The target was an SMI1/KNR4 family protein from Bacillota.

Target sequence: MTYTEYLSKIKDSNINLERLNIVIGRKTNVPYSKGCYQENDIWYFYDVNERQDLVITKTGTEDEIFGYLYLITRALLKQYRS

Starting antibody Fv, with VH and VL each numbered sequentially: VH: QVQLQESGPGLVKPSETLSLTCTVSGFTSSDDQWHWVRQAPGKGLEWLGVINNAGIAEYNTPFTSRLTISVDTSKNQFSLKLSSVTAADTAVYYCARETKDDDVHWGQGTLVTVSS VL: EIVLTQSPDFQSVTPKEKVTITCRASQSVGNDLHWYQQKPDQSPKLLIKHASTLQSGIPSRFSGSGSGTDFTLTINSLEAEDAATYYCQQDYDFPYTFGQGTKLEIK

This is the structural model for those sequences.
């Protein structure tokens, strides 16, 4: 899944990334955030813990990281449907 | 209606690879997620893993070293390979579809016996 | 890993009685707790999703309640066809897990 395909799915489903604490294209130190960024043609997926540490948990291609991000997005949406 | 059908060998020798395919028919969505679940005879249900249509999978912790789930969208199929099997891997194996609305549809299951 | 513990493991019940099955999670799962019915030699059947949402085609004698760590499946006025094993399942966090099951039999 490309970055553009991910954004299209988010838009079509009316998903609010800010409400899910999802950040794309940059780093953050906001606790409990999940995000991804690109550096030297490699994509990084990260979690921010309660101590504001940014922890990289996956690395890969654009397709791999946005595929993973979408899997995580679907899991987070379950938590807010209740 | 979506229908799921598991297929593969019913008998696998110890130390070999168990290989199953789930064939999907009917209406599906690119947002569907595909699960494998197993049940040893007389035991409870055990979640094995999930794969999305982008080919990204998550596995249950005990299986991360020997389980591979894959998807072939051109054939409407997703697959399970479990390496280095033992008698403890004898179970009924189910494939299941999860929709974006959290509805779940199950295949009928297929028994795989690991025996010499 | 989130462990789901059901109670009781087994119950023998007279028709028309009220049946209560509990599921306790080792940590909060919000309302991401689902109930399945499984009859012998059949696939699991989803009864209740998100703790309390009754699925289409499921009799109204089934209901679910709870949130966080403590959940209940209730069968008002048990029918003979309700003899089955019941599982709770969480999809709050990976890995997804099932309870150990509760087997209901008819006296």
């Amino acid at each position: 899944m490309t970055y553009t395909e991910y954004l299209s799915k988010i838009k079509d489903s009316n998903i609010n990334l800010e409400r899910l604490n999802i950040v794309i294209g940059r780093k953050t130190n906001v606790p409990y955030s999940k995000g991804c960024y690109q550096e030297n043609d490699i994509w990084y997926f990260y979690d921010v813990n309660e101590r504001q540490d940014l922890v990289i948990t996956k690395t890969g291609t654009e397709d791999e990281i946005f595929g993973y991000l979408y899997l995580i997005t679907r899991a987070l949406l379950k938590q807010y449907r209740s | 209606q979506v229908q799921l059908q598991e297929s593969g060998p019913g008998l696998v020798k110890p130390s070999e690879t168990l290989s199953l395919t789930c064939t999907v028919s009917g209406f599906t969505s690119s947002d569907d997620q595909w699960h494998w679940v197993r049940q040893a005879p007389g035991k409870g249900l055990e979640w094995l893993g999930v794969i999305n249509n982008a080919g990204i999978a998550e596995y249950n912790t005990p299986f991360t070293s020997r389980l591979t789930i894959s998807v072939d969208t051109s054939k409407n199929q997703f697959s399970l390979k479990l390496s280095s099997v033992t008698a403890a891997d004898t179970a009924v194996y189910y494939c299941a579809r999860e929709t974006k609305d959290d509805d779940v549809h199950w295949g009928q299951g297929t028994l795989v016996t690991v025996s010499s | 890993e989130i462990v789901l513990t059901q109670s009781p493991d087994f119950q023998s019940v007279t028709p028309k009685e009220k049946v209560t099955i509990t599921c306790r999670a080792s940590q909060s799962v919000g309302n991401d707790l689902h109930w399945y019915q499984q009859k012998p030699d059949q696939s699991p059947k989803l009864l209740i999703k998100h703790a309390s949402t009754l699925q289409s085609g499921i009799p109204s004698r089934f209901s679910g309640s709870g949130s966080g760590t403590d959940f209940t499946l209730t069968i008002n006025s048990l029918e003979a066809e309700d003899a089955a094993t019941y599982y709770c399942q969480q999809d709050y966090d990976f890995p997804y897990t099932f309870g150990q099951g509760t087997k209901l039999e008819i006296k």

Nothing was assayed: all structures and effects on binding are a model's predictions.

## Mutant 1: VH 99, 100 and 101

The swaps VH T99→K + K100→G + D101→E made a far poorer predicted binder than the starting design, which remained the template. In the original CDR-H3, VH T99 formed a backbone hydrogen bond with target R74, VH K100 grazed target R74 and R81, and VH D101 had no stable partner. The mutant could not be placed reliably on the target, so its contacts offered no explanation, and no single swap could be blamed.

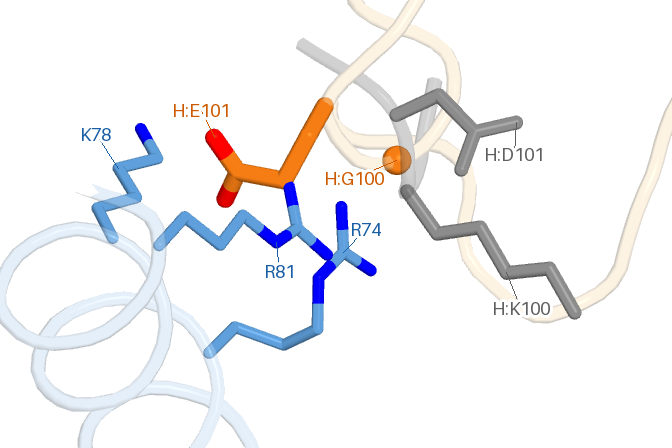
VH K100→G and D101→E are overlaid on the template's pose near target R74, K78 and R81, with old side chains gray, new ones orange and target residues blue. Only one of the repeated predictions is pictured each time, with dashes for its possible hydrogen bonds; the text follows the consensus of the predictions, so the two can differ.

## Mutant 2: VH 30 and 100, VL 32

With VH S30→D + VH K100→L + VL D32→R, predicted affinity was much higher, and this mutant became the template. In CDR-H1, VH D30 turned a hydrogen bond with target K9 into a salt bridge, while VH L100 settled against target R74. In CDR-L1, VL R32 lay against target K78, as the aspartate had, and also reached target S82. The gain came despite the neighboring positive charges of VL R32 and target K78, and despite VL F94 losing contact with target L71. This mutant alone could not show which swap was responsible.

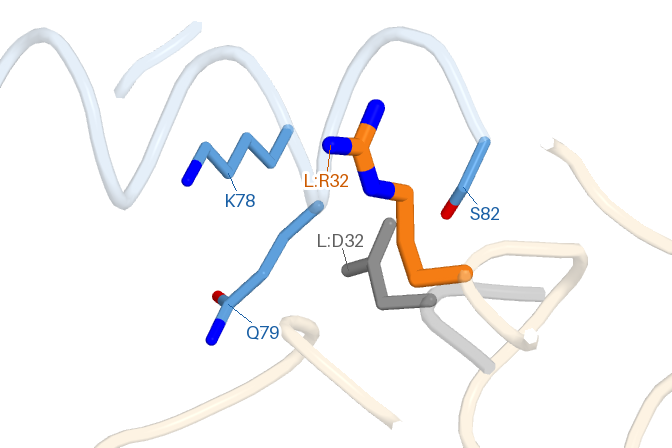
VL D32→R is shown with target K78, Q79 and S82.

## Mutant 3: VH 100

The reversal VH L100→K outperformed the template in silico and was carried forward. Like leucine, lysine rested against target R74, but it now also hydrogen-bonded to target S13. Its long hydrocarbon stem and polar tip plausibly let it do both jobs. The previous gain therefore probably came from one or both of the other swaps.

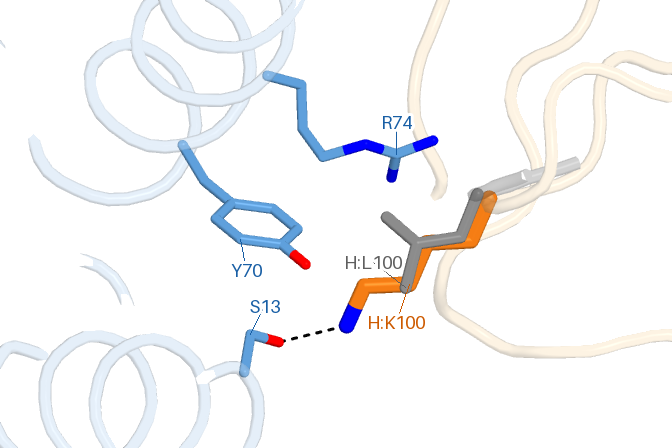
VH L100→K is shown with target S13, Y70 and R74.

## Mutant 4: VH 50, VL 31 and 91

The combination VH V50→I + VL N31→T + VL D91→N was predicted to be strongly deleterious and was dropped. In CDR-L3, VL D91 had pressed against target K78 and formed a salt bridge with it, whereas the uncharged asparagine hardly reached it. VL T31 loosened the contact with target S82, and VH 50 only brushed target L71 with either side chain. Elsewhere, VH K100 lost its bond to target S13, and VH D102 gained a salt bridge to target K78. Losing the charge at VL 91 was a likely cause, though that swap was not tested alone.

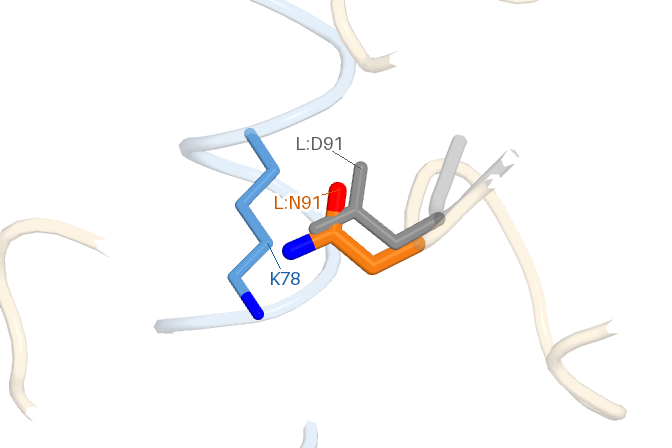
VL D91→N is shown beside target K78.

## Mutant 5: Histidine at VL 92

VL Y92→H lowered predicted affinity, so the template kept its tyrosine. That CDR-L3 residue made a backbone hydrogen bond with target Q79 and lay across target Q79 and S82. Histidine preserved the interactions with Q79 but lost S82, perhaps because its smaller ring could not span the same surface.

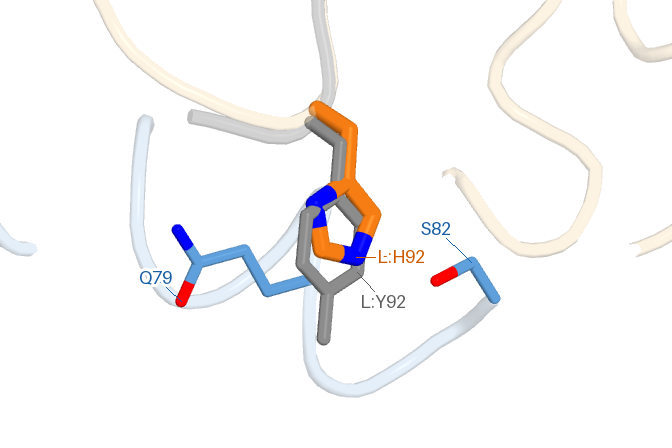
VL Y92→H is shown with target Q79 and S82.

## Mutant 6: Leucine at VL 92

VL Y92→L underperformed in silico by a wide margin and was set aside. Leucine still leaned on target Q79, but the backbone hydrogen bond and the contact with target S82 were gone. VL N31 also parted from target S82, and VL F94 from target A75. A branched side chain in place of a flat ring apparently unsettled the neighboring VL contacts too.

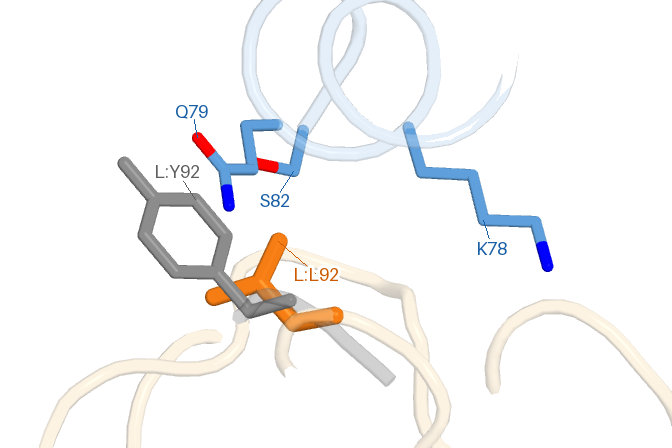
VL Y92→L is shown with target K78, Q79 and S82.

## Mutant 7: Arginine at VL 92

For VL Y92→R, predicted affinity was much lower, and the template stood. Like histidine, arginine retained the backbone bond and packing with target Q79 while giving up target S82, so the contacts did not explain its larger penalty. Together, the single swaps here suggested a preference for an aromatic ring, which histidine partly satisfied.

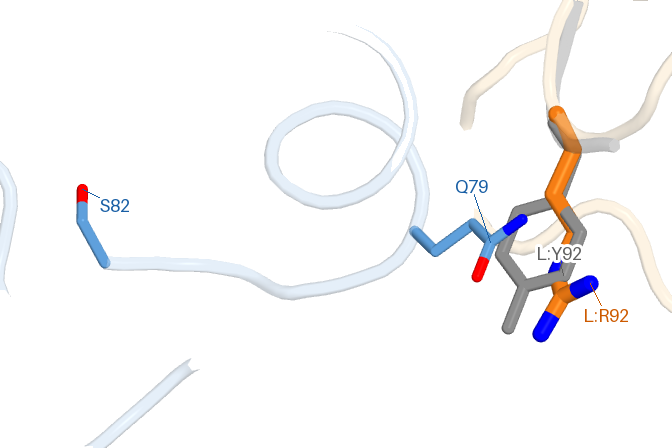
VL Y92→R is shown with target Q79 and S82.

## Mutant 8: VH 52

VH N52→S gave a poorer predicted binder and was not kept. The asparagine, in CDR-H2, had hydrogen-bonded to the backbone of target G67, while serine made no lasting contact. Nearby, VH I56 exchanged its contact with target E64 for one with L71. Glycine leaves a helix backbone unusually accessible, but serine was probably too short to reach it.

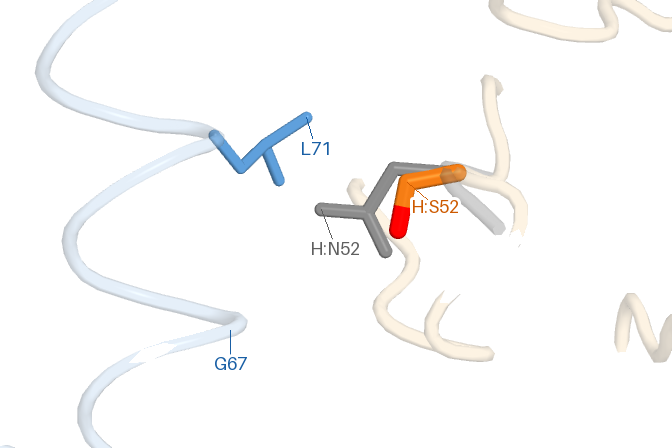
VH N52→S is shown with target G67 and L71.

## Mutant 9: VH 56

VH I56→G was predicted to be beneficial and entered the template. Isoleucine had covered target E64, G67 and Y68, whereas glycine only skimmed target G67, Y68 and L71. Its CDR-H2 neighbors gained, however: VH V50 met target L71, VH A54 met target M1, and VH E58 hydrogen-bonded to target Y68. Removing bulk, or freeing the backbone, may have let the whole loop fit more closely. A side chain can make contacts of its own and still hold its neighbors back.

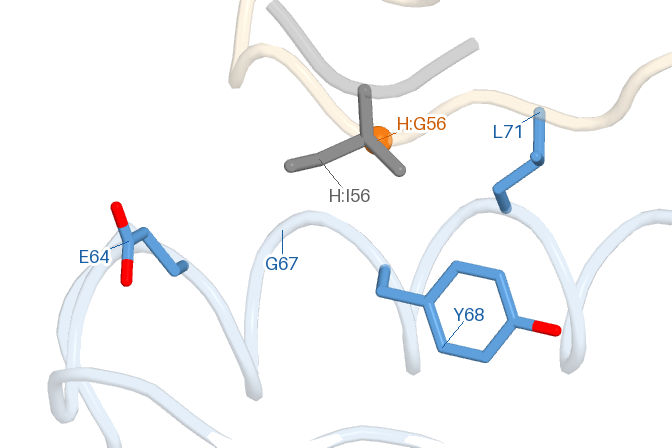
VH I56→G is shown with target E64, G67, Y68 and L71.

## Mutant 10: VH 54

VH A54→R left predicted affinity about the same, and alanine stayed. Arginine maintained the contact with target M1 and added a salt bridge to target E5. The cost of desolvating the charges and ordering a flexible side chain may have canceled the attraction.

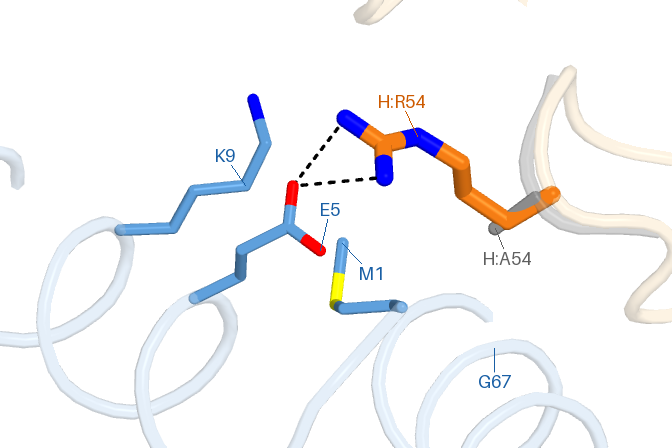
VH A54→R is shown with target M1, E5, K9 and G67.

## Mutant 11: VH 56 and 58, VL 92

The mutant VH G56→Y + VH E58→L + VL Y92→Q greatly underperformed in silico and was discarded. In the template, VH G56 sat lightly by target G67, Y68 and L71, VH E58 engaged target Y68 and L71, and VL Y92 spanned target Q79 and S82. No dependable binding geometry emerged for the mutant. Added bulk at VH 56 and a missing ring at VL 92 both fitted earlier patterns, but the swaps' effects could not be separated.

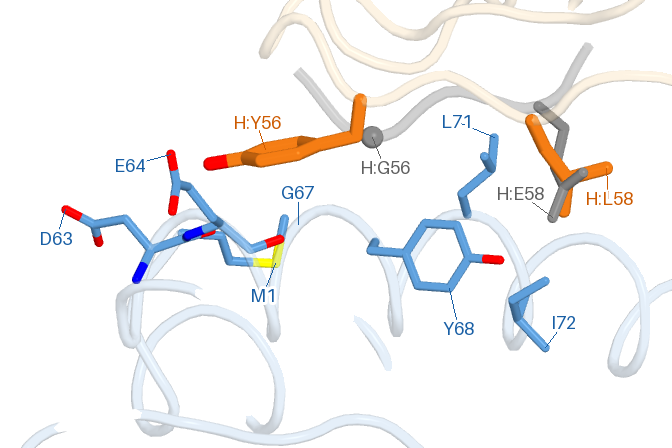
VH G56→Y and E58→L are shown with target residues including E64, G67, Y68 and L71.

## Mutant 12: VH 98

VH E98→D, in CDR-H3, was predicted to be neutral, leaving the template unchanged. The shorter acid still formed the salt bridge with target K78, although VL Y96 lost its hydrogen bond to that lysine. Either length of acid seemed to serve.

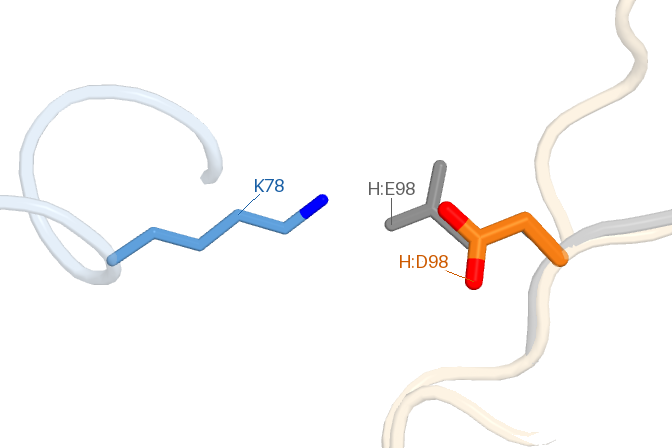
VH E98→D is shown beside target K78.

## Mutant 13: VH 33 and 100, VL 93

VH Q33→E + VH K100→L + VL D93→T roughly matched the template in silico and was not adopted. Where glutamine had made only glancing contact, VH E33 nestled against target L71 and R74 and formed a salt bridge with the latter. VH L100 stayed against target R74 but lost the bond to S13. VL T93 preserved a hydrogen bond to target Q79, and VL F94 regained target L71. Since lysine had earlier beaten leucine at VH 100, gains and losses may have offset each other.

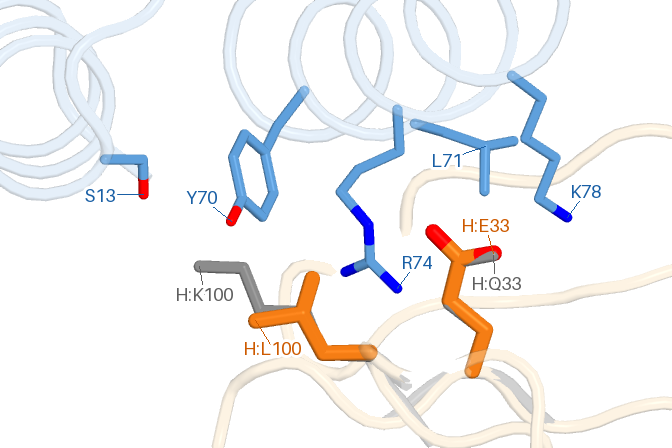
VH Q33→E and K100→L are shown with target S13, Y70, L71, R74 and K78.

## Mutant 14: VH 58

VH E58→Q produced a comparable predicted binder, and the template retained glutamate. Glutamine kept the hydrogen bond to target Y68 but no longer packed against it or target L71. Neither that packing nor the negative charge appeared essential.

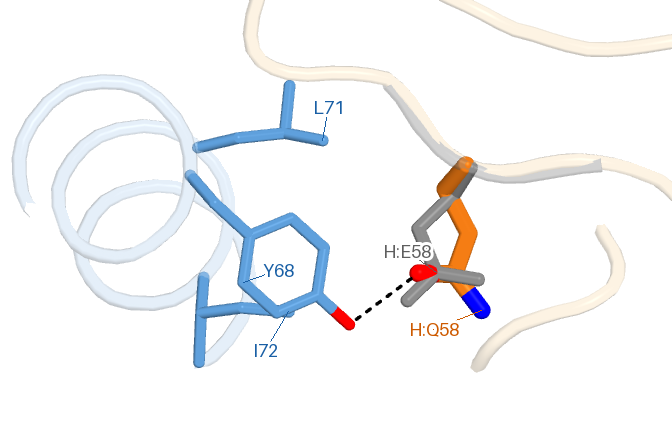
VH E58→Q is shown with target Y68, L71 and I72.

## Mutant 15: VH 30

After VH D30→Q, predicted affinity was essentially unchanged, so aspartate remained. The salt bridge to target K9 gave way to a faint contact, perhaps at little cost because VH D31 also paired with that lysine. This pointed indirectly to VL D32→R as the source of the gain in mutant 2, although that swap was never isolated.

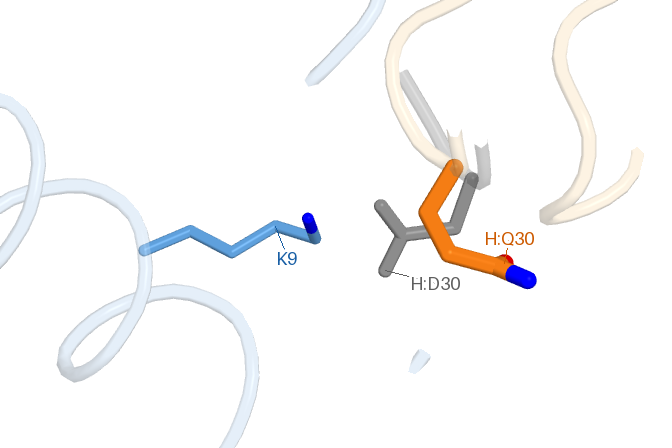
VH D30→Q is shown beside target K9.

## What the predictions favored

The best design was mutant 9, a far better predicted binder than the start, with a confidently modelled interface. It carried VH S30→D + VH I56→G + VL D32→R.

Final sequence: VH: QVQLQESGPGLVKPSETLSLTCTVSGFTSDDDQWHWVRQAPGKGLEWLGVINNAGGAEYNTPFTSRLTISVDTSKNQFSLKLSSVTAADTAVYYCARETKDDDVHWGQGTLVTVSS VL: EIVLTQSPDFQSVTPKEKVTITCRASQSVGNRLHWYQQKPDQSPKLLIKHASTLQSGIPSRFSGSGSGTDFTLTINSLEAEDAATYYCQQDYDFPYTFGQGTKLEIK

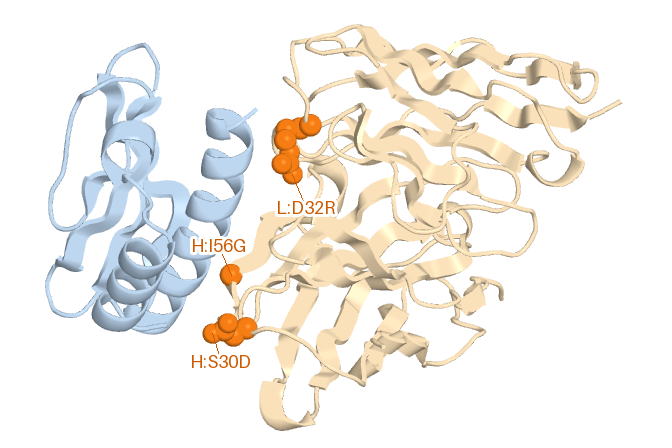
The whole final complex is shown with the target pale blue, the binder pale orange and side chains that differ from the start as orange spheres.

The predictions favored acids facing the target's helical lysines: VL D91 and either acid at VH 98 for K78, and VH D31 for K9, though VH 31 was never varied. At VH 100, lysine was preferred to leucine, lying along target R74 while bonding to S13. VL R32 belonged to the best design despite sitting beside target K78, so charge matching alone was an incomplete guide.

Shape also counted. The favored binder had tyrosine at VL 92 across target Q79 and S82, asparagine at VH 52 reaching the backbone of target G67, and glycine at VH 56. Either glutamate or glutamine at VH 58 could bond to target Y68.

The predictions argued against replacing VL Y92, especially with a nonaromatic residue, shortening VH N52 or putting bulk at VH 56. On the weaker evidence of combined swaps, they also discouraged neutralizing VL D91 or rewriting VH 99 to 101 together. Extra salt bridges from VH 30 or VH 54 offered no clear predicted benefit on their own.